# Substitutions in a minibinder against a DUF3592 domain-containing protein

The target is a DUF3592 domain-containing protein.

Target sequence: MAGIFLVDSIRLWLHRRNRQKKLQLAQSWPVIAAEVNHWAVVQADEEANAFGVPFQIEAGFHFRLNGEYYGGYFRSVALAGGEAERLAKGTPIVNVRYNPANPDAVAVLAEDNTSSLPFKVFSS

Starting binder sequence: QRRYRGTAKYDPDDNRLKIRFRNPAGTRFTIDQHVRFDPADLPDEFTLEVFGPDPATEEPRTFTVDVRRTDQ

Folding the sequences together gives this model.
Amino acid sequence: MAGIFLVDSIRLWLHRRNRQKKLQLAQSWPVIAAEVNHWAVVQADEEANAFGVPFQIEAGFHFRLNGEYYGGYFRSVALAGGEAERLAKGTPIVNVRYNPANPDAVAVLAEDNTSSLPFKVFSS
Amino acid sequence: QRRYRGTAKYDPDDNRLKIRFRNPAGTRFTIDQHVRFDPADLPDEFTLEVFGPDPATEEPRTFTVDVRRTDQ
């Protein structure tokens, strides 16, 4: 059965993020296991693209914390297209760091996911 | 038809959209997805395909979300 969402207020605002600063702050954040819920093979971002390897796996996840549901996404390191398609399968668990004061702030680090995923994470 | 009230935030540097809302029981949900909007012309209405906990049943599934700005 399809649900219809009506959002009373959409506050759309622009901001710039500092990835390195967030990853430094996230070093102290707790880790939770999240379910990966879907996969896509996408063109690699400029920061991830090296040596003409043009694709990333992009994956969405969710977790539950104190009765509330949170979501996010992450990407792999750059991969060749055939490798990305081969690895973007299953429903693995991803380890996610979250800010306990604001769990909408999340980070997915490569060092937290060396054995949990069939590919290496681009930390973000 | 089920309607949920909430807020949305878009980060154009990451093409990242977060929608936060509560179901009638008061449970808070967050949708966090990669979308590409034009930052100079953000939409007042759009549709998403989401996989995650259904706000009514809390069971994970794929569902379609129609999002509409209602303030102003």
């Amino acid at each position: 059965m399809a649900g219809i969402f009506l959002v009373d207020s959409i506050r759309l605002w622009l901001h710039r993020r500092n990835r390195q600063k967030k990853l430094q702050l996230a070093q102290s954040w707790p880790v939770i296991a999240a379910e990966v819920n879907h996969w896509a093979v996408v063109q690699a971002d400029e920061e991830a693209n090296a040596f003409g390897v043009p694709f990333q796996i992009e994956a969405g996840f969710h977790f539950r914390l104190n009765g509330e549901y949170y979501g996010g996404y992450f990407r792999s390191v750059a991969l060749a297209g055939g490798e990305a398609e081969r690895l973007a399968k299953g429903t693995p668990i991803v380890n996610v760091r979250y800010n306990p004061a604001n769990p909408d702030a999340v980070a997915v680090l490569a060092e937290d996911n060396t054995s949990s995923l069939p590919f290496k994470v681009f930390s973000s | 038809q089920r309607r949920y009230r909430g807020t949305a935030k878009y980060d154009p540097d990451d093409n990242r959209l977060k929608i936060r809302f509560r179901n009638p029981a008061g449970t808070r949900f967050t949708i966090d997805q990669h979308v590409r909007f034009d930052p100079a012309d953000l939409p007042d209405e759009f549709t998403l395909e989401v996989f995650g906990p259904d706000p009514a049943t809390e069971e994970p599934r794929t569902f379609t979300v129609d999002v509409r700005r209602t303030d102003q």

All structures and effects described here are computed predictions and may not reflect real binding.

## Y4K, L42W and T70Y

The first variant changes three binder loop residues, Y4K, L42W and T70Y. Their original contacts are unknown, because the starting design, the first incumbent, has no reliable placement on the target. With these substitutions, binding is expected to decrease. The variant also lacks a reliable placement, so no contact explains the decline.

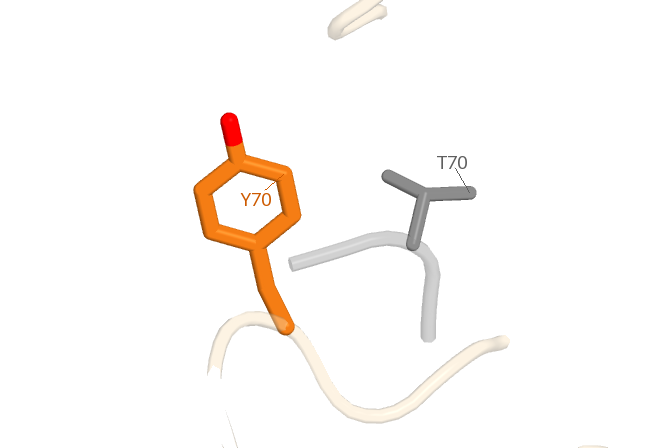
Binder T70Y, with the old binder laid onto the new pose, the old side chain gray and the new one orange; target residues would be blue, but none is close enough to draw. Throughout, dashed lines are the polar contacts of just the one model drawn; the text goes by what most predictions agree on, which may be fewer bonds.

## D11S, K18D and E58Q

D11S, K18D and E58Q remove or reverse charges in the binder's first, second and fifth strands, at positions with no established partners. This variant is predicted to bind less tightly than the incumbent. Its placement remains uncertain, and no individual substitution can be blamed.

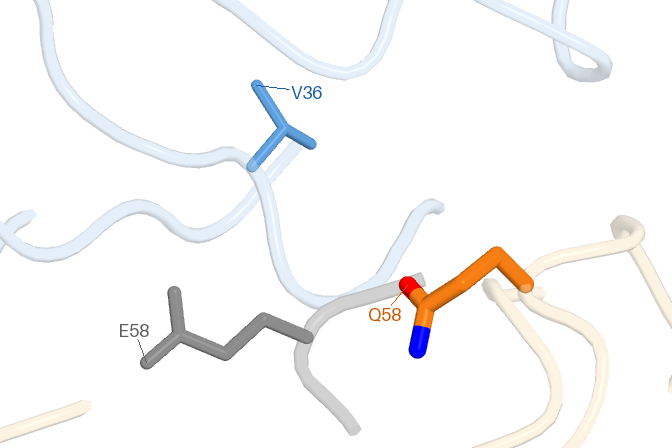
Binder E58Q near target V36, with the old binder laid onto the new pose.

## R69F

R69F replaces a binder loop arginine, whose contacts are undetermined, with an aromatic residue. As modelled, the variant is likely to bind about as well as the incumbent. No dependable pose emerges, and the starting design stays in place.

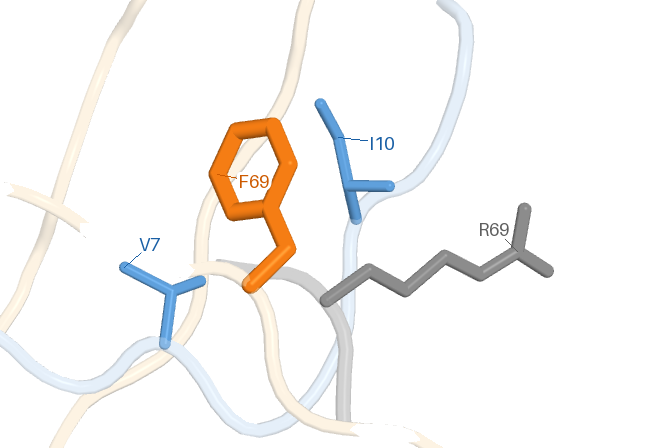
Binder R69F with target V7 and I10.

## Y4I, R16T and F51H

This variant combines Y4I in a binder loop, R16T in the second strand and F51H in the fourth, none of which has a known partner beforehand. The predicted result is an improvement, and all three are carried forward.

Contacts can now be assigned. Binder T16 rests against target Y73, while binder H51 hydrogen-bonds to target N37, in a bond involving backbone, and lies against target H38. Binder I4 has no consistent partner. Threonine suits a strand, and histidine keeps a flat ring while adding polarity. Either may help, but their contributions cannot be separated.

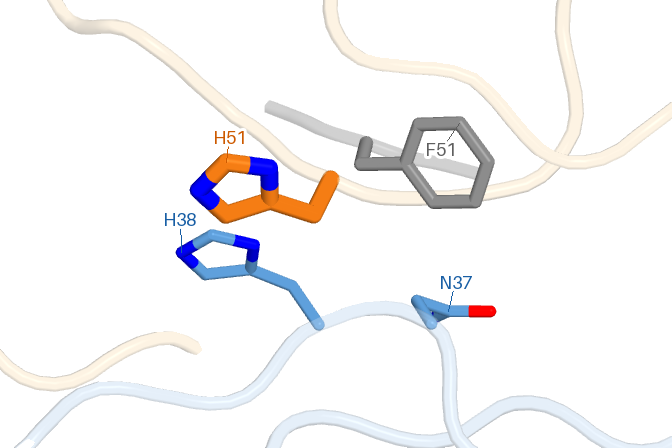
Binder F51H with target N37 and H38.

## D11Y and A56D

D11Y lies in the binder's first strand and A56D in a loop. Neither original residue touches the target consistently. With both substitutions, binding is expected to increase, and the variant becomes the incumbent.

Binder Y11 settles against target W13 and H15, whereas D56 finds no regular partner. Elsewhere, binder D14 and T16 gain hydrogen bonds to target Y73, and binder R36 forms a salt bridge with target D45. Aromatic packing is a plausible source of the gain, although D11Y is not tested alone.

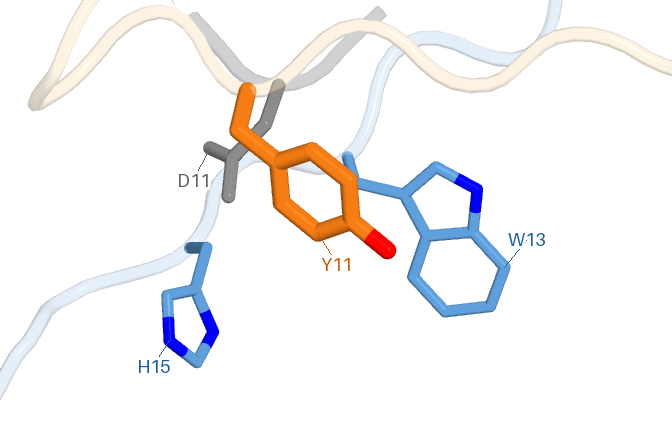
Binder D11Y with target W13 and H15, with the old binder laid onto the new pose.

## Y11A, D54G and E58D

The binder substitutions are Y11A, D54G and E58D. Y11 lies against target W13 and H15, and D54, in the fourth strand, grazes target M1. Binder E58 forms a salt bridge with target R64 and both packs against and hydrogen-bonds to target Y69. The variant is predicted to bind far less tightly than the incumbent.

It no longer has a reliable pose. Alanine removes the ring, glycine may loosen the strand, and aspartate keeps the charge but shortens its reach. Any of these could contribute.

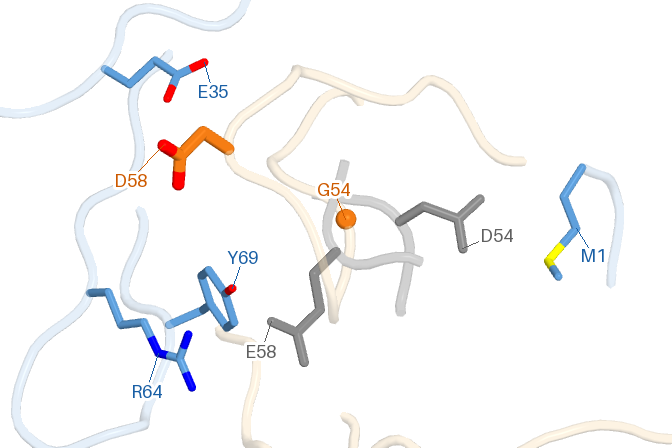
Binder E58D and D54G with target M1, E35, R64 and Y69, with the variant laid onto the earlier design's pose.

## R3L and H34Y

R3L changes a binder loop residue with no consistent contact. H34Y changes a third-strand residue that lies against target Y73 and R75 and hydrogen-bonds to R75. As modelled, the variant is likely to bind much less avidly than the incumbent.

Binder L3 meets target L6, and Y34 retains the packing but loses the hydrogen bond. The salt bridge from binder R36 to target D45 also disappears. The larger ring may fit this polar patch poorly, though R3L could equally be responsible.

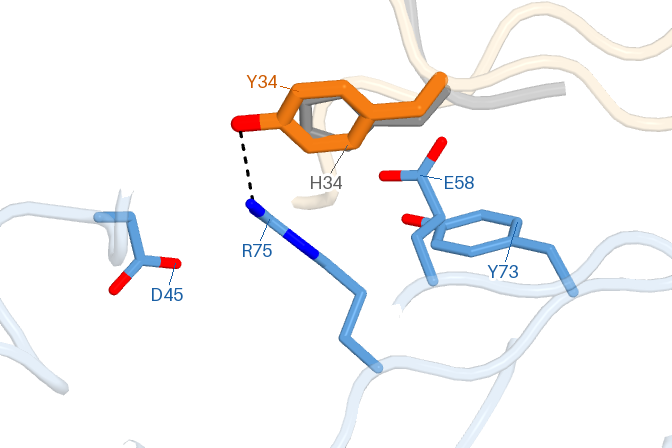
Binder H34Y with target D45, E58, Y73 and R75.

## R3N

R3N alone replaces the same loop arginine, which has no regular target partner, with a short neutral amide. The prediction is a large setback.

Binder N3 only brushes target L6. Binder D14 and T16 lose their hydrogen bonds to target Y73, and binder T70 leaves target V7. Local contacts do not explain so large a loss, which suggests that position 3 influences how the wider interface sits.

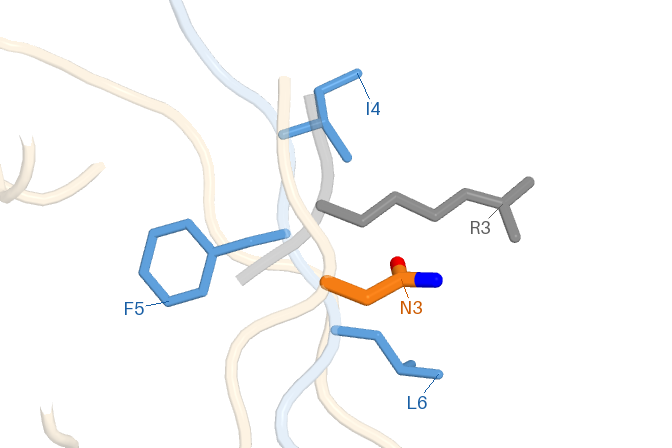
Binder R3N with target I4, F5 and L6.

## R2N

R2N alters the neighboring binder loop residue, which lightly touches target G3 and I4. Binding is expected to decrease relative to the incumbent.

N2 makes no lasting contact, and the pose shifts. Binder K18 and T30 gain contacts, but binder H34 no longer packs against target R75, and the bridge from binder R36 to target D45 is lost. The arginine may help position the binder despite its slight direct contact.

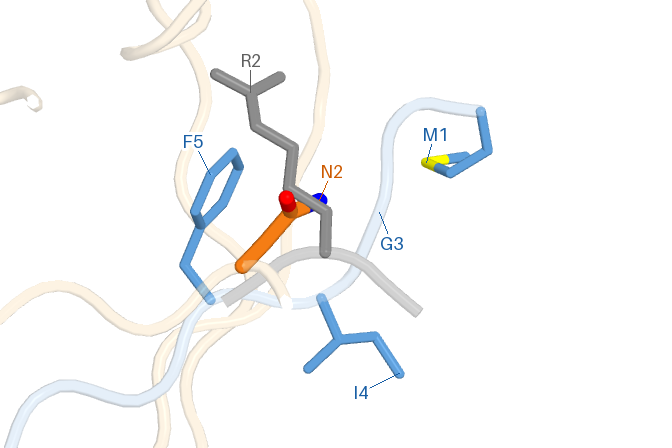
Binder R2N with target M1, G3, I4 and F5.

## R36A

R36A truncates a binder loop arginine that pairs with target D45 but also sits near the like charge of target R75. The variant is predicted to bind less tightly than the incumbent.

Alanine has no consistent partner, and hydrogen bonds from binder D14 and T16 to target Y73, and from binder K18 to the backbone of target D104, disappear. The salt bridge appears to be worth more than the nearby repulsion costs.

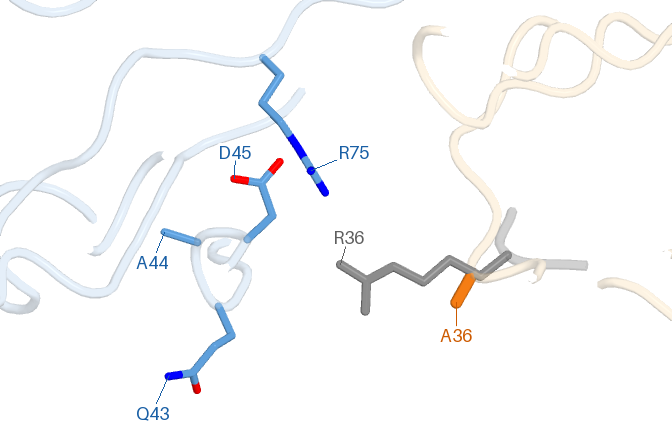
Binder R36A with target Q43, A44, D45 and R75.

## R3Y, P39A and P53E

This variant makes R3Y, P39A and P53E in the binder. R3 has no regular partner, the loop residue P39 grazes target L12, and P53, in the fourth strand, packs against target H62 and Y69. The variant is expected to bind far less avidly than the incumbent.

No trustworthy pose remains. Removing two prolines may relax the backbone, and glutamate may suit the ring-lined site poorly, but the cause is unresolved.

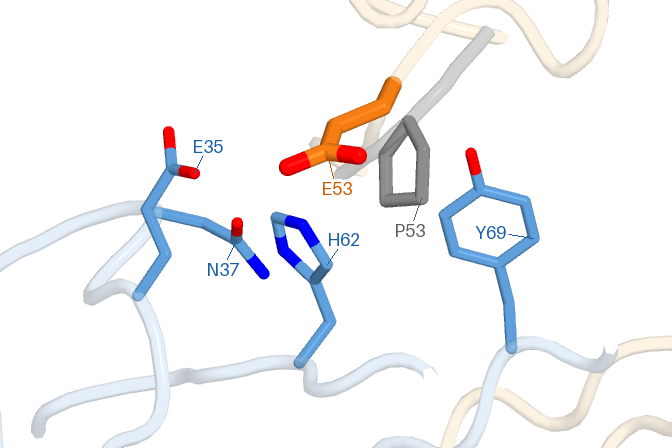
Binder P53E with target E35, N37, H62 and Y69, with the variant laid onto the earlier design's pose.

## R28F, H34K and E58M

R28F, H34K and E58M all alter binder residues at the interface. R28, in the third strand, lies against target E68 and pairs backbones with target Y69. H34 engages target Y73 and R75, and binder E58 engages target R64 and Y69. The predicted outcome is a large setback.

The binder loses its defined placement. Plausible causes include removing a positive charge beside target E68, adding one beside target R75, and removing the acidic partner of target R64.

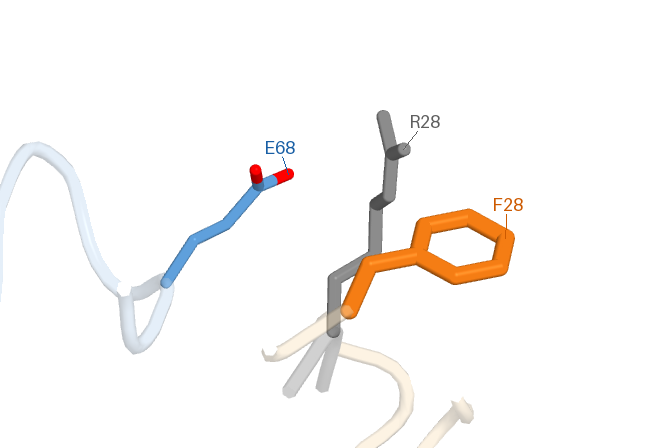
Binder R28F with target E68, with the variant laid onto the earlier design's pose.

## D32E

D32E lengthens an acidic side chain in the binder's third strand, where aspartate rests on target G71 and G72. Binding is expected to increase, and the substitution is kept.

E32 now lies across target G72 and Y73. Binder T30 gains a backbone pairing with target G71, binder D13 hydrogen-bonds to the backbone of target R17, and binder R68 meets target L6. The extra methylene probably lets the side chain reach over the glycines to the tyrosine. The T30 pairing is unlikely to be the whole explanation, since it also appears in several rejected variants.

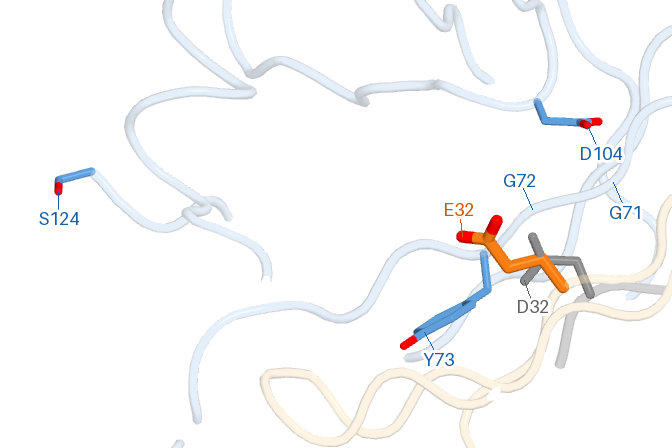
Binder D32E with target G71, G72, Y73, D104 and S124.

## T30V

T30V exchanges a hydroxyl for a methyl group in the same binder strand. T30 pairs backbones with target Y69 and G71, and packs against and hydrogen-bonds to target D104. The variant is predicted to bind much less tightly than the incumbent.

V30 keeps the Y69 pairing and touches target Y70, but loses G71 and D104. Because the two side chains are similar in shape, the missing hydroxyl is the likely cause: it may secure the strand by bonding to the target's aspartate.

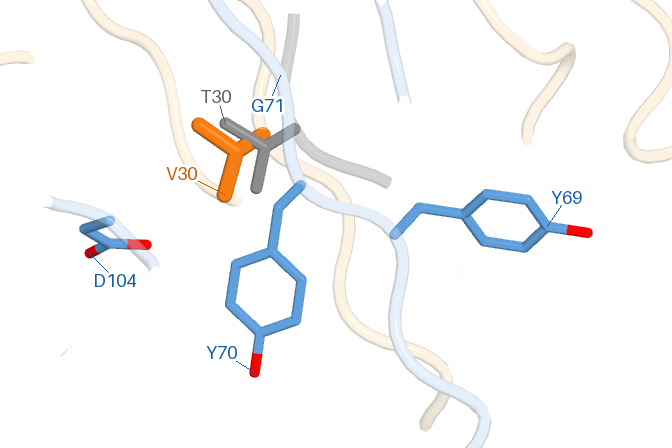
Binder T30V with target Y69, Y70, G71 and D104.

## T27K and P39E

T27K changes a third-strand binder residue that packs against target Y69, and P39E changes the loop proline, now just brushing target L14. The variant is expected to bind less avidly than the incumbent.

Binder K27 touches target G67 and Y69, while E39 packs against target L14 and forms a salt bridge with target R16. These added contacts do not explain the decline. Losing a strand-favoring threonine is one possibility.

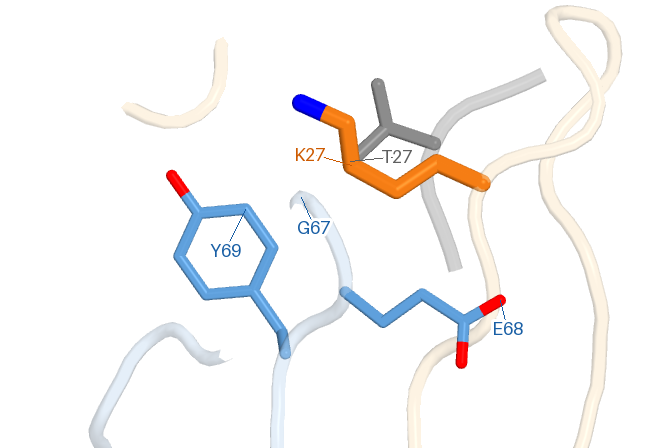
Binder T27K with target G67, E68 and Y69.

## R3W, K9T and P39E

This variant combines R3W, K9T and P39E. In the incumbent, binder R3 packs against target L6, first-strand K9 grazes target R11 and W13, and P39 grazes target L14. The prediction is an improvement, and all three are adopted.

Binder W3 lies against target F5 and V7, T9 brushes target L12, and E39 has no consistent partner. Binder F63 gains packing against target I4, while binder D66 loses its backbone pairing with target F5 and binder R68 leaves target L6.

The broad indole may suit this hydrophobic stretch, but it is not tested alone, and variants with leucine or tyrosine here fare poorly alongside other changes on an earlier incumbent. P39E occurs in both a rejected and an accepted variant, so its own effect is unclear.

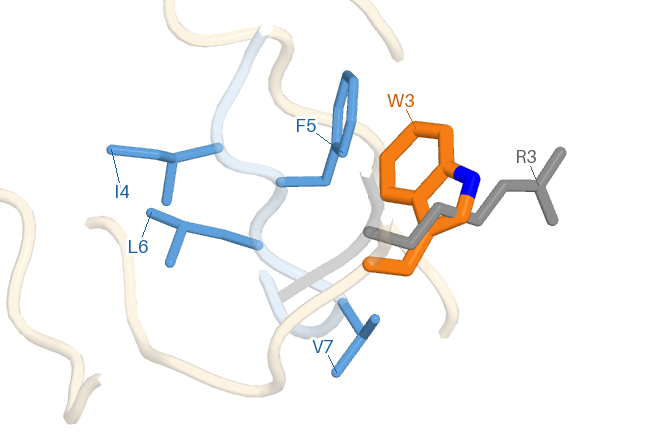
Binder R3W with target I4, F5, L6 and V7.

## The resulting design

The best design overall carries R3W, Y4I, K9T, D11Y, R16T, D32E, P39E, F51H and A56D. It has a confidently modelled interface and is predicted to bind far better than the starting design.

Final binder sequence: QRWIRGTATYYPDDNTLKIRFRNPAGTRFTIEQHVRFDEADLPDEFTLEVHGPDPDTEEPRTFTVDVRRTDQ

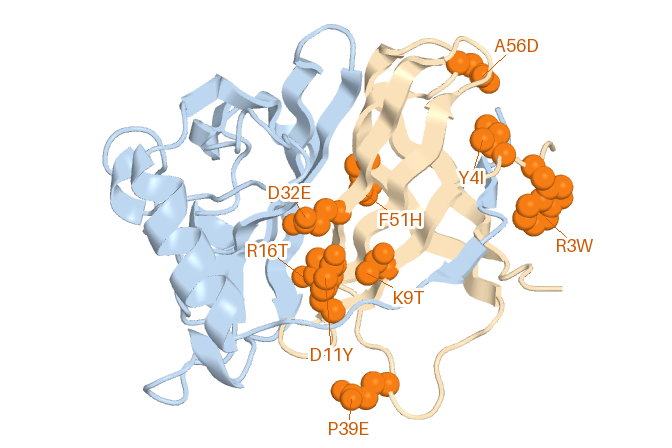
The whole final complex, with the target pale blue, the binder pale orange and side chains that differ from the start as orange spheres.

## What the target favors

The predictions favor a binder strand paired with target Y69 and G71 through positions 28 and 30. The clearest side-chain preferences are threonine over valine at 30, beside target D104, and glutamate over aspartate at 32, reaching target Y73.

Polar partners surround this strand. Binder R20 and R28 form salt bridges with target D104, R22 with target E68, R36 with target D45, and E58 with target R64. Binder T16 hydrogen-bonds to target Y73, and H34 to target D45 and R75. Binder H51 and P53 supply compact rings against target H38 and H62, respectively. Of these positions, only 36 is tested alone.

The target's I4 to V7 stretch favors hydrophobic cover, supplied by binder W3, I19, F21, P55 and F63, with backbone pairing from binder I4, T64 and D66.

The predictions argue against asparagine at binder positions 2 and 3, removing the hydroxyl at 30, and truncating R36. More tentatively, they discourage replacing H34, P53 or E58, which are changed only in rejected combinations.